Designing a nanobody against ribosomal protein bL21

A loop proline stands out at this site on large ribosomal subunit protein bL21, beside a hydrophobic patch and a strand flanked by acidic residues. All structures and binding outcomes described here come from computation, not from experiment.

Target sequence: MYAVIKTGGKQYRVEVGNKLKVETLPAEVGSDIQLDQVLMIADGEAISAGAPLLDQAKVSATVVSHGRHDKIRIFKMRRRKHYRKQQGHRQNYTEIQITGISA

Starting nanobody sequence: QVQLQESGGGLVQAGGSLRLSCAASGGTDSIFVMGWFRQAPGKEREFVAASIAKLGISYYADSVRGRFTISRDNAKNTVYLEMNSLKPEDTAVYYCAAGTDEKADPRYEEGYDFWGQGTQVTVSS

This is the structural model for those sequences.
């Protein structure tokens, strides 16, 4: 069983347990998220494709890590630090792990 | 100036369902995240759910995952909270919120700049 999802302007073919690097997400490591833009689901011979999206489909994931910018300095509930931007960032990404696919 | 108006609250029996709506107006192009928070009597306001339409991503509090669904109708600038399998513990004033900060964690109030006035949801046993 796999799904094709869209996030950050890119498409990904995913199965439960897959890890993938996507456009940066504003969430702590360990956060559970749902990917709402599902283009298709294939379950053996059963194929469902959207036109363009499967509105009822849901793909669940957990945030595993962020790239070279650890969430500790950006993400903590340090009130003043919520309002500061860091300079000199490399290309950031968020790594997520797929935990569920449902239609 | 972004303005948010909630509707759809009411009284419902345990196990029932409600759909909350939040209509956004006034400068909505700057909105990055829309979310729902709730406050029960005598408790602090807590996160319920959020949606980042640009990224195609939704977030849910553990206590509501699998029962509540956040969705959006971009044509109407409206976000919805579909609440199923309601429990008495879900009784609260529900607040719609919107934020413009693309780096703020949507699970925390600090990431939200605009707030509705709230709608009461009461779940009876």
């Amino acid at each position: 069983m796999y799904a094709v999802i869209k996030t950050g302007g890119k498409q990904y073919r995913v199965e439960v347990g897959n890890k993938l690097k996507v456009e940066t997400l504003p969430a702590e490591v360990g956060s559970d998220i749902q990917l709402d833009q599902v283009l298709m689901i294939a379950d053996g011979e059963a194929i469902s494709a959207g036109a363009p999206l499967l509105d009822q489909a849901k793909v669940s994931a957990t945030v595993v890590s962020h790239g070279r910018h650890d969430k500790i300095r950006i993400f903590k509930m340090r009130r003043r630090k919520h309002y500061r931007k860091q300079q000199g960032h490399r290309q950031n990404y968020t790594e997520i792990q797929i935990t569920g696919i449902s239609a | 100036q972004v303005q948010l108006q909630e509707s759809g609250g009411g009284l419902v029996q345990a196990g029932g369902s409600l759909r909350l709506s939040c209509a956004a107006s006034g400068g909505t192009d700057s909105i990055f995240v829309m979310g729902w928070f709730r406050q029960a009597p005598g408790k602090e306001r807590e996160f319920v759910a959020a949606s980042i339409a640009k990224l195609g991503i939704s977030y849910y509090a553990d206590s509501v995952r699998g029962r509540f669904t956040i969705s959006r109708d971009n044509a109407k600038n409206t976000v919805y909270l579909e609440m199923n399998s309601l429990k008495p513990e879900d009784t609260a004033v529900y607040y719609c919120a919107a934020g413009t900060d693309e780096k703020a964690d949507p699970r925390y109030e600090e990431g939200y700049d605009f707030w509705g006035q709230g709608t009461q949801v009461t779940v009876s046993s």

Numbering is sequential along each chain, not by an antibody scheme. The proline, target Pro26, meets binder Ile52 and Pro106. The binder's CDR2 loop pairs its backbone with target Gln34 and Asp36, while CDR3 reaches target Glu28. Each variant is made from the best design so far, called the parent.

1. I52P with K103R is predicted to be severely damaging. In the parent, binder Ile52 rests on target Pro26, which binder Lys103 only grazes. The variant has no reliable pose. Proline may distort the start of CDR2, but the two substitutions cannot be judged separately.

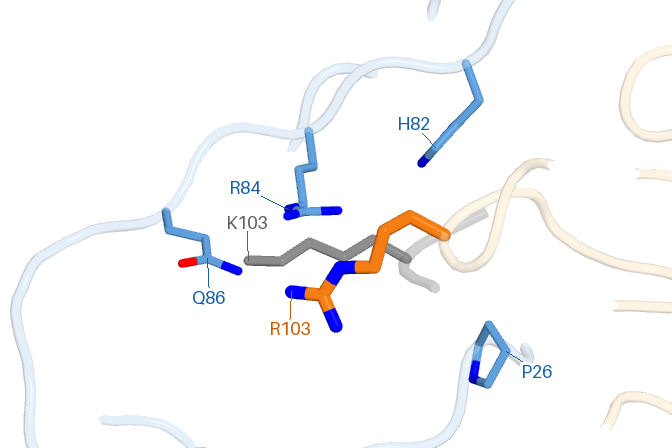
K103R is shown near target Pro26, His82, Arg84 and Gln86, with the old side chain gray, the new one orange and target residues blue. In every panel, a dashed line is a polar contact in that particular model; the text follows the consensus of the predictions, so the two can differ.

2. L55M with S58N is strongly favored by the calculation and becomes the parent. Binder Met55 keeps leucine's backbone hydrogen bond to target Thr7 and its packing against Leu25, and also reaches Glu23. Binder Asn58 keeps serine's bonds to target Gln34 and Asp36 and adds a side-chain bond to Gln34, as does binder Tyr60. Both the flexible methionine and the longer amide plausibly contribute.

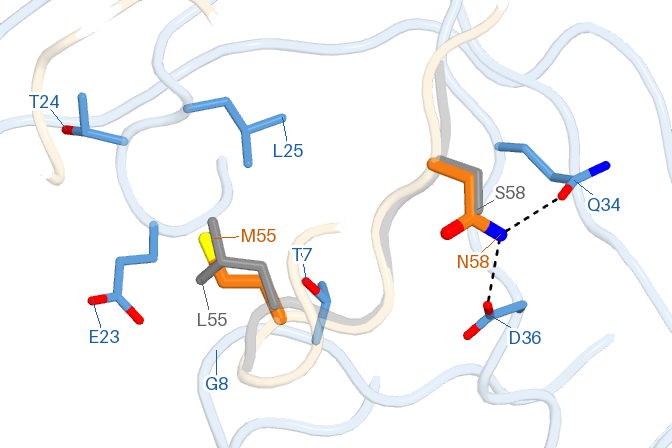
L55M and S58N are shown with target Thr7, Glu23, Leu25, Gln34 and Asp36.

3. I57G with A104V is much less likely to bind, by the model. Binder Ile57 covers target Leu25, Ile33 and Leu35, whereas binder Ala104 hardly reaches the target. No dependable pose emerges, perhaps because glycine leaves that hydrophobic patch bare.

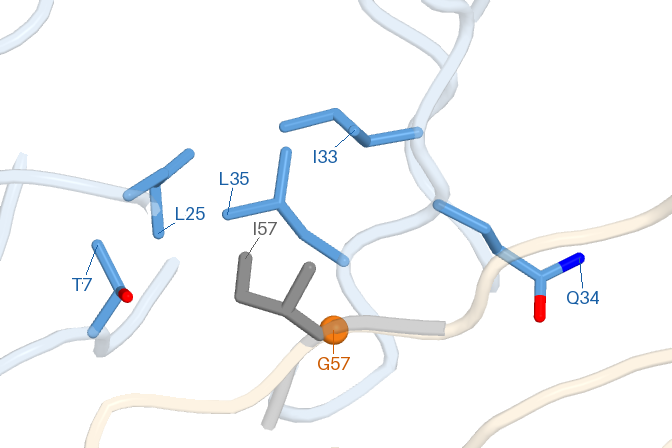
I57G is overlaid on the parent's pose beside target Leu25, Ile33 and Leu35.

4. M55T with E102M is expected to give a far weaker binder. The model cannot place this variant with confidence. Binder Glu102 only brushes target Pro26, so the likelier cause is the short, branched threonine failing to match methionine's reach across target Glu23 and Leu25.

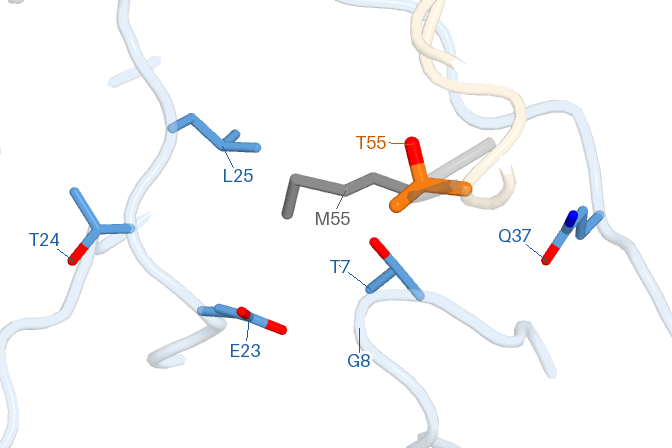
M55T is overlaid on the parent's pose near target Thr7, Glu23 and Leu25.

5. Y59R is disfavored by the calculation. Binder Tyr59, in CDR2, lies against target Ala27 and Ile33. Arginine keeps the Ile33 contact and hydrogen-bonds to target Ser31 and the Asp32 backbone, but leaves Ala27, and binder Arg107 loses its own bond to Ser31. The new polar contacts apparently do not repay the loss of the ring.

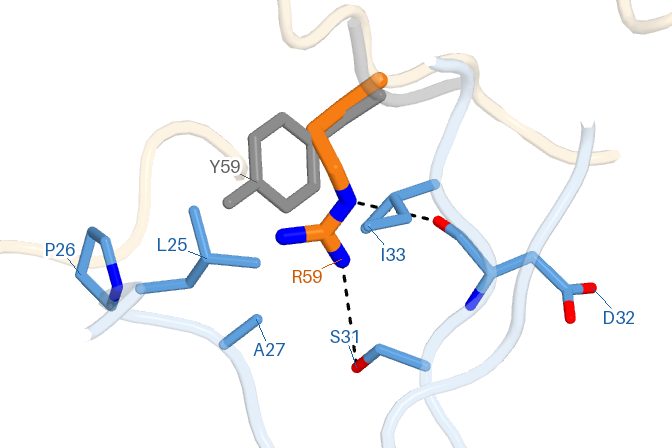
Y59R is shown among target Ala27, Ser31, Asp32 and Ile33.

6. I57V with N58S is predicted to be damaging. Valine holds target Leu25 and Ile33 but not Leu35, and serine gives up the side-chain bond to target Gln34. Binder Met55 gains contact with target Gly8. This pair alone cannot show which change is costly.

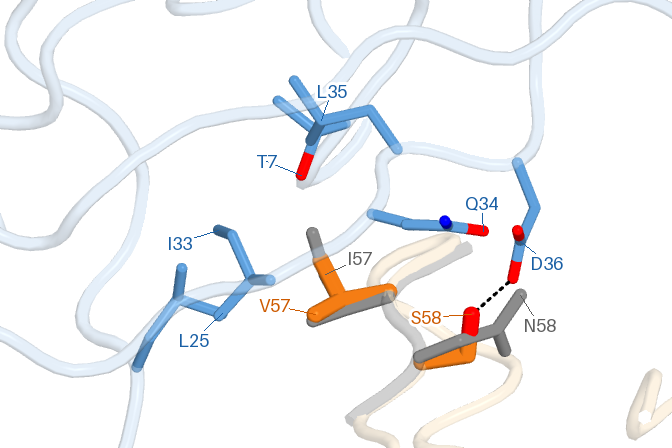
I57V and N58S appear with target Leu25 and Ile33 through Asp36.

7. P106N with R107G is strongly disfavored by the calculation. CDR3 loses the proline's packing on target Pro26, along with the arginine's salt bridge to target Glu28 and bond to Ser31. The binder shifts, gaining contacts at target Val22 and Pro26, while its Asn58 and Tyr60 side chains release target Gln34. This suggests that CDR3 helps position the whole interface.

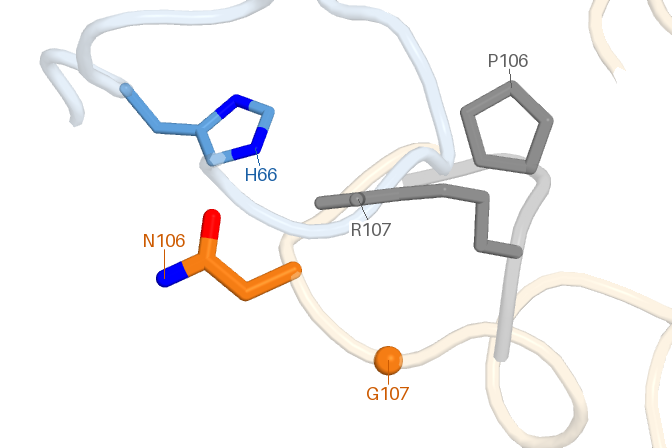
P106N and R107G are shown near target His66, with the parent overlaid on the new pose.

8. I57V alone is predicted to be advantageous and is carried forward. Valine again touches target Leu25 and Ile33 without Leu35, and binder Met55 again gains target Gly8. The smaller side chain may let CDR2 settle more comfortably. The cost in variant 6 therefore points to N58S.

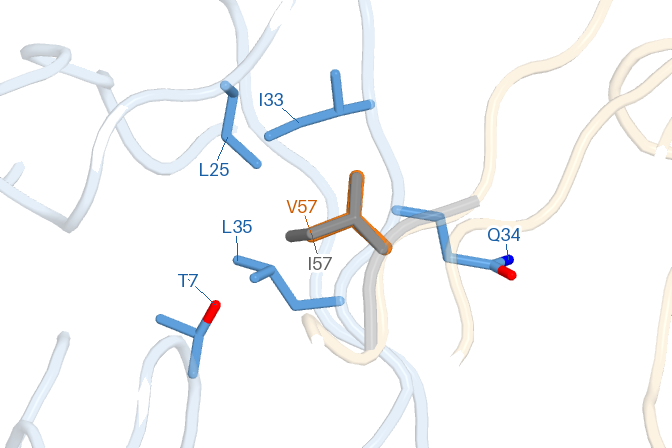
I57V is shown against target Leu25, Ile33 and Leu35.

9. Y59F with D105P is expected to give a stronger binder, and it becomes the parent. Phenylalanine preserves the packing on target Ala27 and Ile33. Replacing binder Asp105 removes a bond to the backbone of target Glu28, but also a negative charge beside that acid, and the new proline only skims target Pro26. Binder Tyr108 gains packing and a hydrogen bond at Glu28, while binder Arg107 lets go of Glu28 and Ser31. Relief of repulsion is a plausible reason, though neither substitution is isolated.

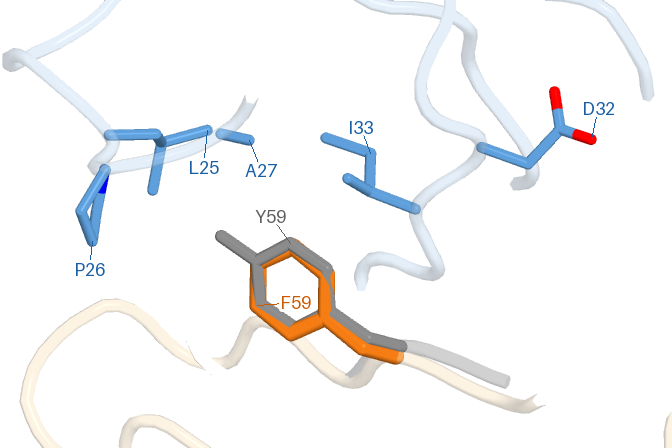
Y59F is shown beside target Pro26, Ala27 and Ile33.

10. G56H with V57H makes binding much less likely, by the model. In the parent, binder Gly56 pairs its backbone with target Asp36, and binder Val57 sits on target Leu25 and Ile33. The variant finds no convincing pose, possibly because two bulky polar rings crowd this close approach.

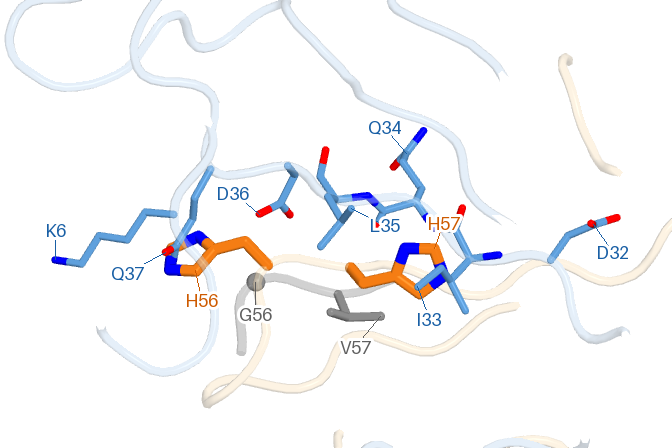
G56H and V57H are overlaid on the parent's pose along target Asp32 through Gln37.

11. F32L with N58D is predicted to be highly damaging. In CDR1, leucine fails to keep the phenylalanine's contact with target Pro26. Binder Asp58 retains the backbone pairing but loses the amide's hydrogen bonds and sets a negative charge beside target Asp36. Binder Tyr60 also loses its bond to target Gln34. Lost packing and repulsion may both count.

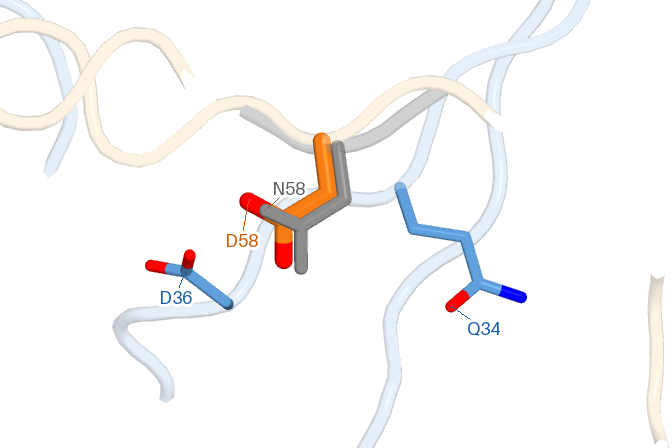
N58D is shown with target Gln34 and Asp36.

12. M55Y with N58T is heavily disfavored by the calculation. Tyrosine keeps methionine's contacts with target Thr7, Gly8 and Leu25 but misses Glu23. Threonine keeps only the backbone pairing with target Gln34, and binder Tyr60 stops hydrogen-bonding to that residue. Backbone bonds alone seem insufficient at these positions.

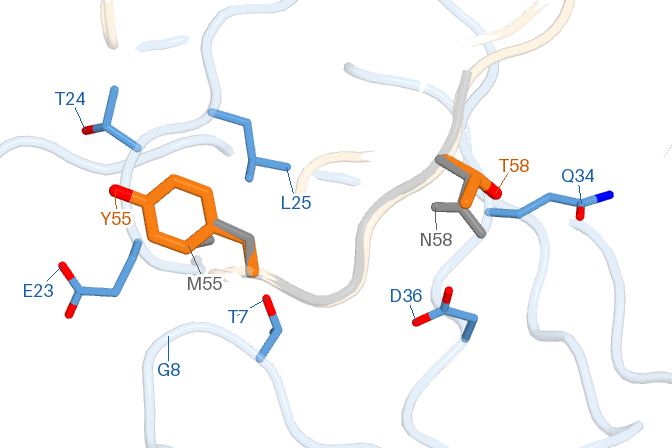
M55Y and N58T appear with target Gly8, Glu23, Leu25, Gln34 and Asp36.

13. I52R with N58F is expected to yield a much weaker binder. A charged side chain replaces the isoleucine on target Pro26, and a nonpolar ring replaces the amide that bonds to target Gln34 and Asp36. Either could be harmful, and no trustworthy pose distinguishes them.

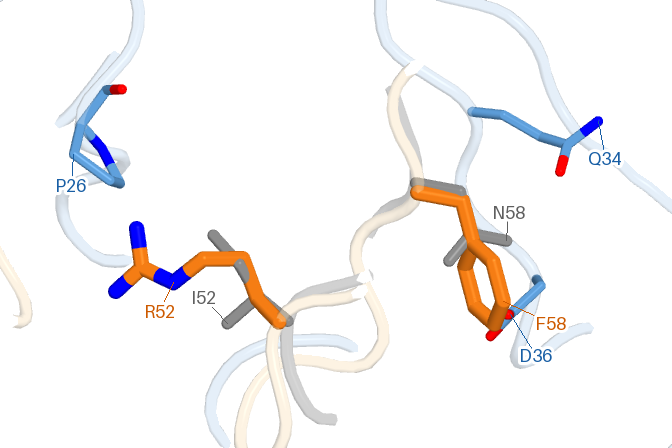
I52R and N58F are overlaid on the parent's pose near target Pro26, Gln34 and Asp36.

14. M55I with N58Y is far less likely to bind, by the model, and its placement is uncertain. Branched isoleucine may not follow methionine across target Gly8, Glu23 and Leu25, and tyrosine may be too large to bridge target Gln34 and Asp36.

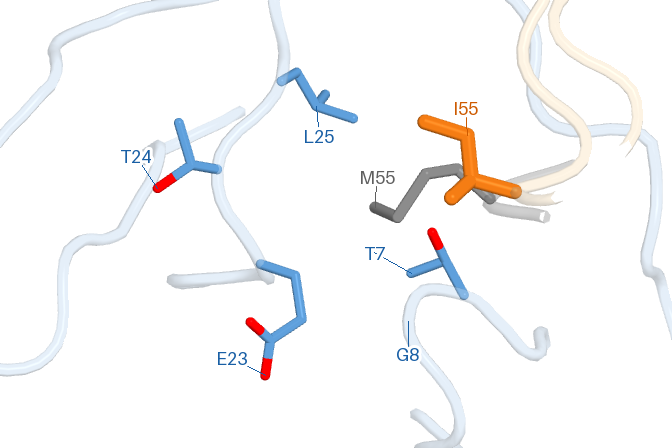
M55I is shown near target Thr7, Gly8, Glu23 and Leu25.

15. G56Y is predicted to be severely damaging. The backbone bond to target Asp36 survives and the ring adds packing on target Gln37, so the contacts do not explain the result. Glycine may permit a backbone shape that larger residues strain.

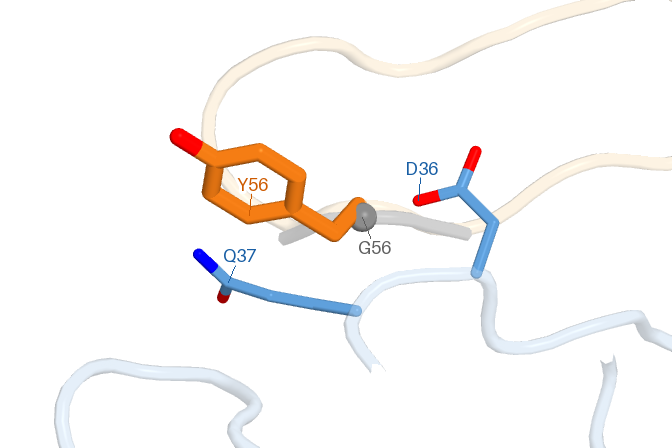
G56Y is shown beside target Asp36 and Gln37.

16. N58S alone is disfavored by the calculation. Serine keeps the backbone pairing and the bond to target Asp36, but not the side-chain bond to target Gln34. Binder Tyr60 loses its Gln34 bond too, and binder Arg72 its salt bridge with Asp36. Asparagine appears to organize a small polar network.

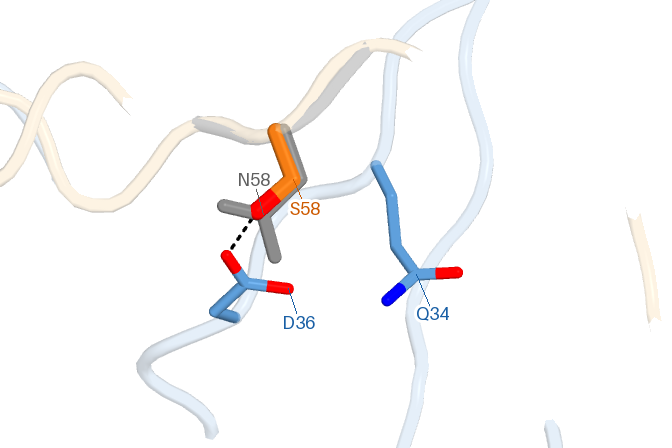
N58S is shown with target Gln34 and Asp36.

17. P106Y is expected to give a weaker binder. Tyrosine keeps the contact with target Pro26 and adds Ala27, yet binder Phe32 leaves Pro26 and binder Tyr108 leaves target Glu28. The larger ring seems to gain contact at its neighbors' expense.

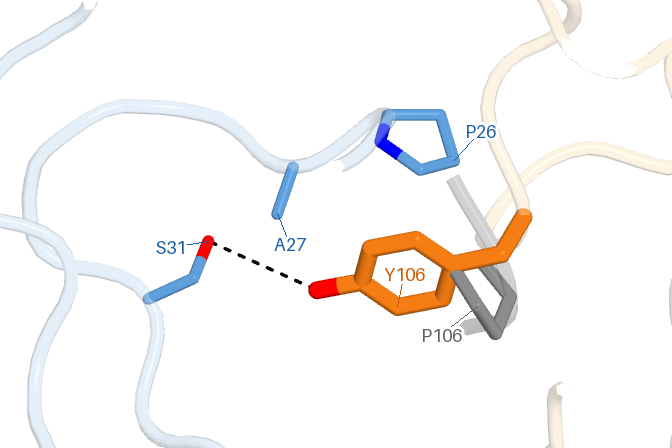
P106Y is shown near target Pro26, Ala27 and Ser31.

The best design overall is variant 9, carrying L55M, I57V, S58N, Y59F and D105P. It is predicted to be a far stronger binder than the starting design, and its interface is modelled with confidence.

Final sequence: QVQLQESGGGLVQAGGSLRLSCAASGGTDSIFVMGWFRQAPGKEREFVAASIAKMGVNFYADSVRGRFTISRDNAKNTVYLEMNSLKPEDTAVYYCAAGTDEKAPPRYEEGYDFWGQGTQVTVSS

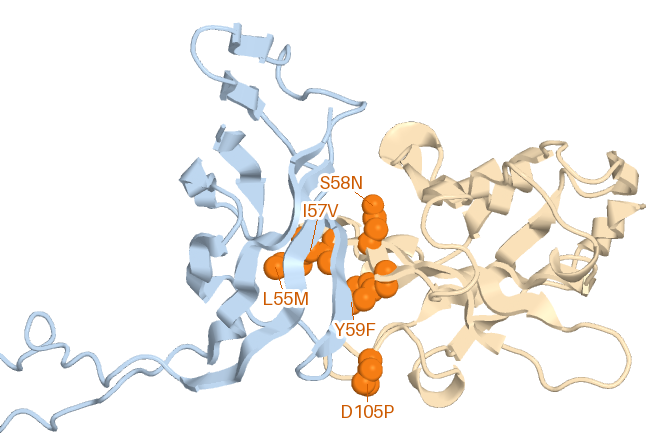
The final complex is shown with the target pale blue, the binder pale orange and the side chains that differ from the start as orange spheres.

The predictions favor an interface carried by binder positions 55 to 59: flexible methionine at 55, glycine at 56, compact hydrophobic valine at 57, asparagine at 58 to bridge target Gln34 and Asp36, and an aromatic ring at 59 over target Ala27 and Ile33. Binder Phe32, Ile52 and Pro106 surround target Pro26, and binder Tyr108 meets target Glu28. From the framework, Tyr60 engages target Gln34, while Arg65 and Arg72 pair with target Asp32 and Asp36.

Single substitutions argue against tyrosine at binder position 56 or 106, serine at 58 and arginine at 59. Paired substitutions suggest, less firmly, avoiding acids beside target Glu28 and Asp36, β-branched or aromatic residues at binder positions 55 and 58, and glycine or histidine at 57. Overall, the calculation favors side chains that fit while preserving their neighbors' contacts over those that simply add bulk.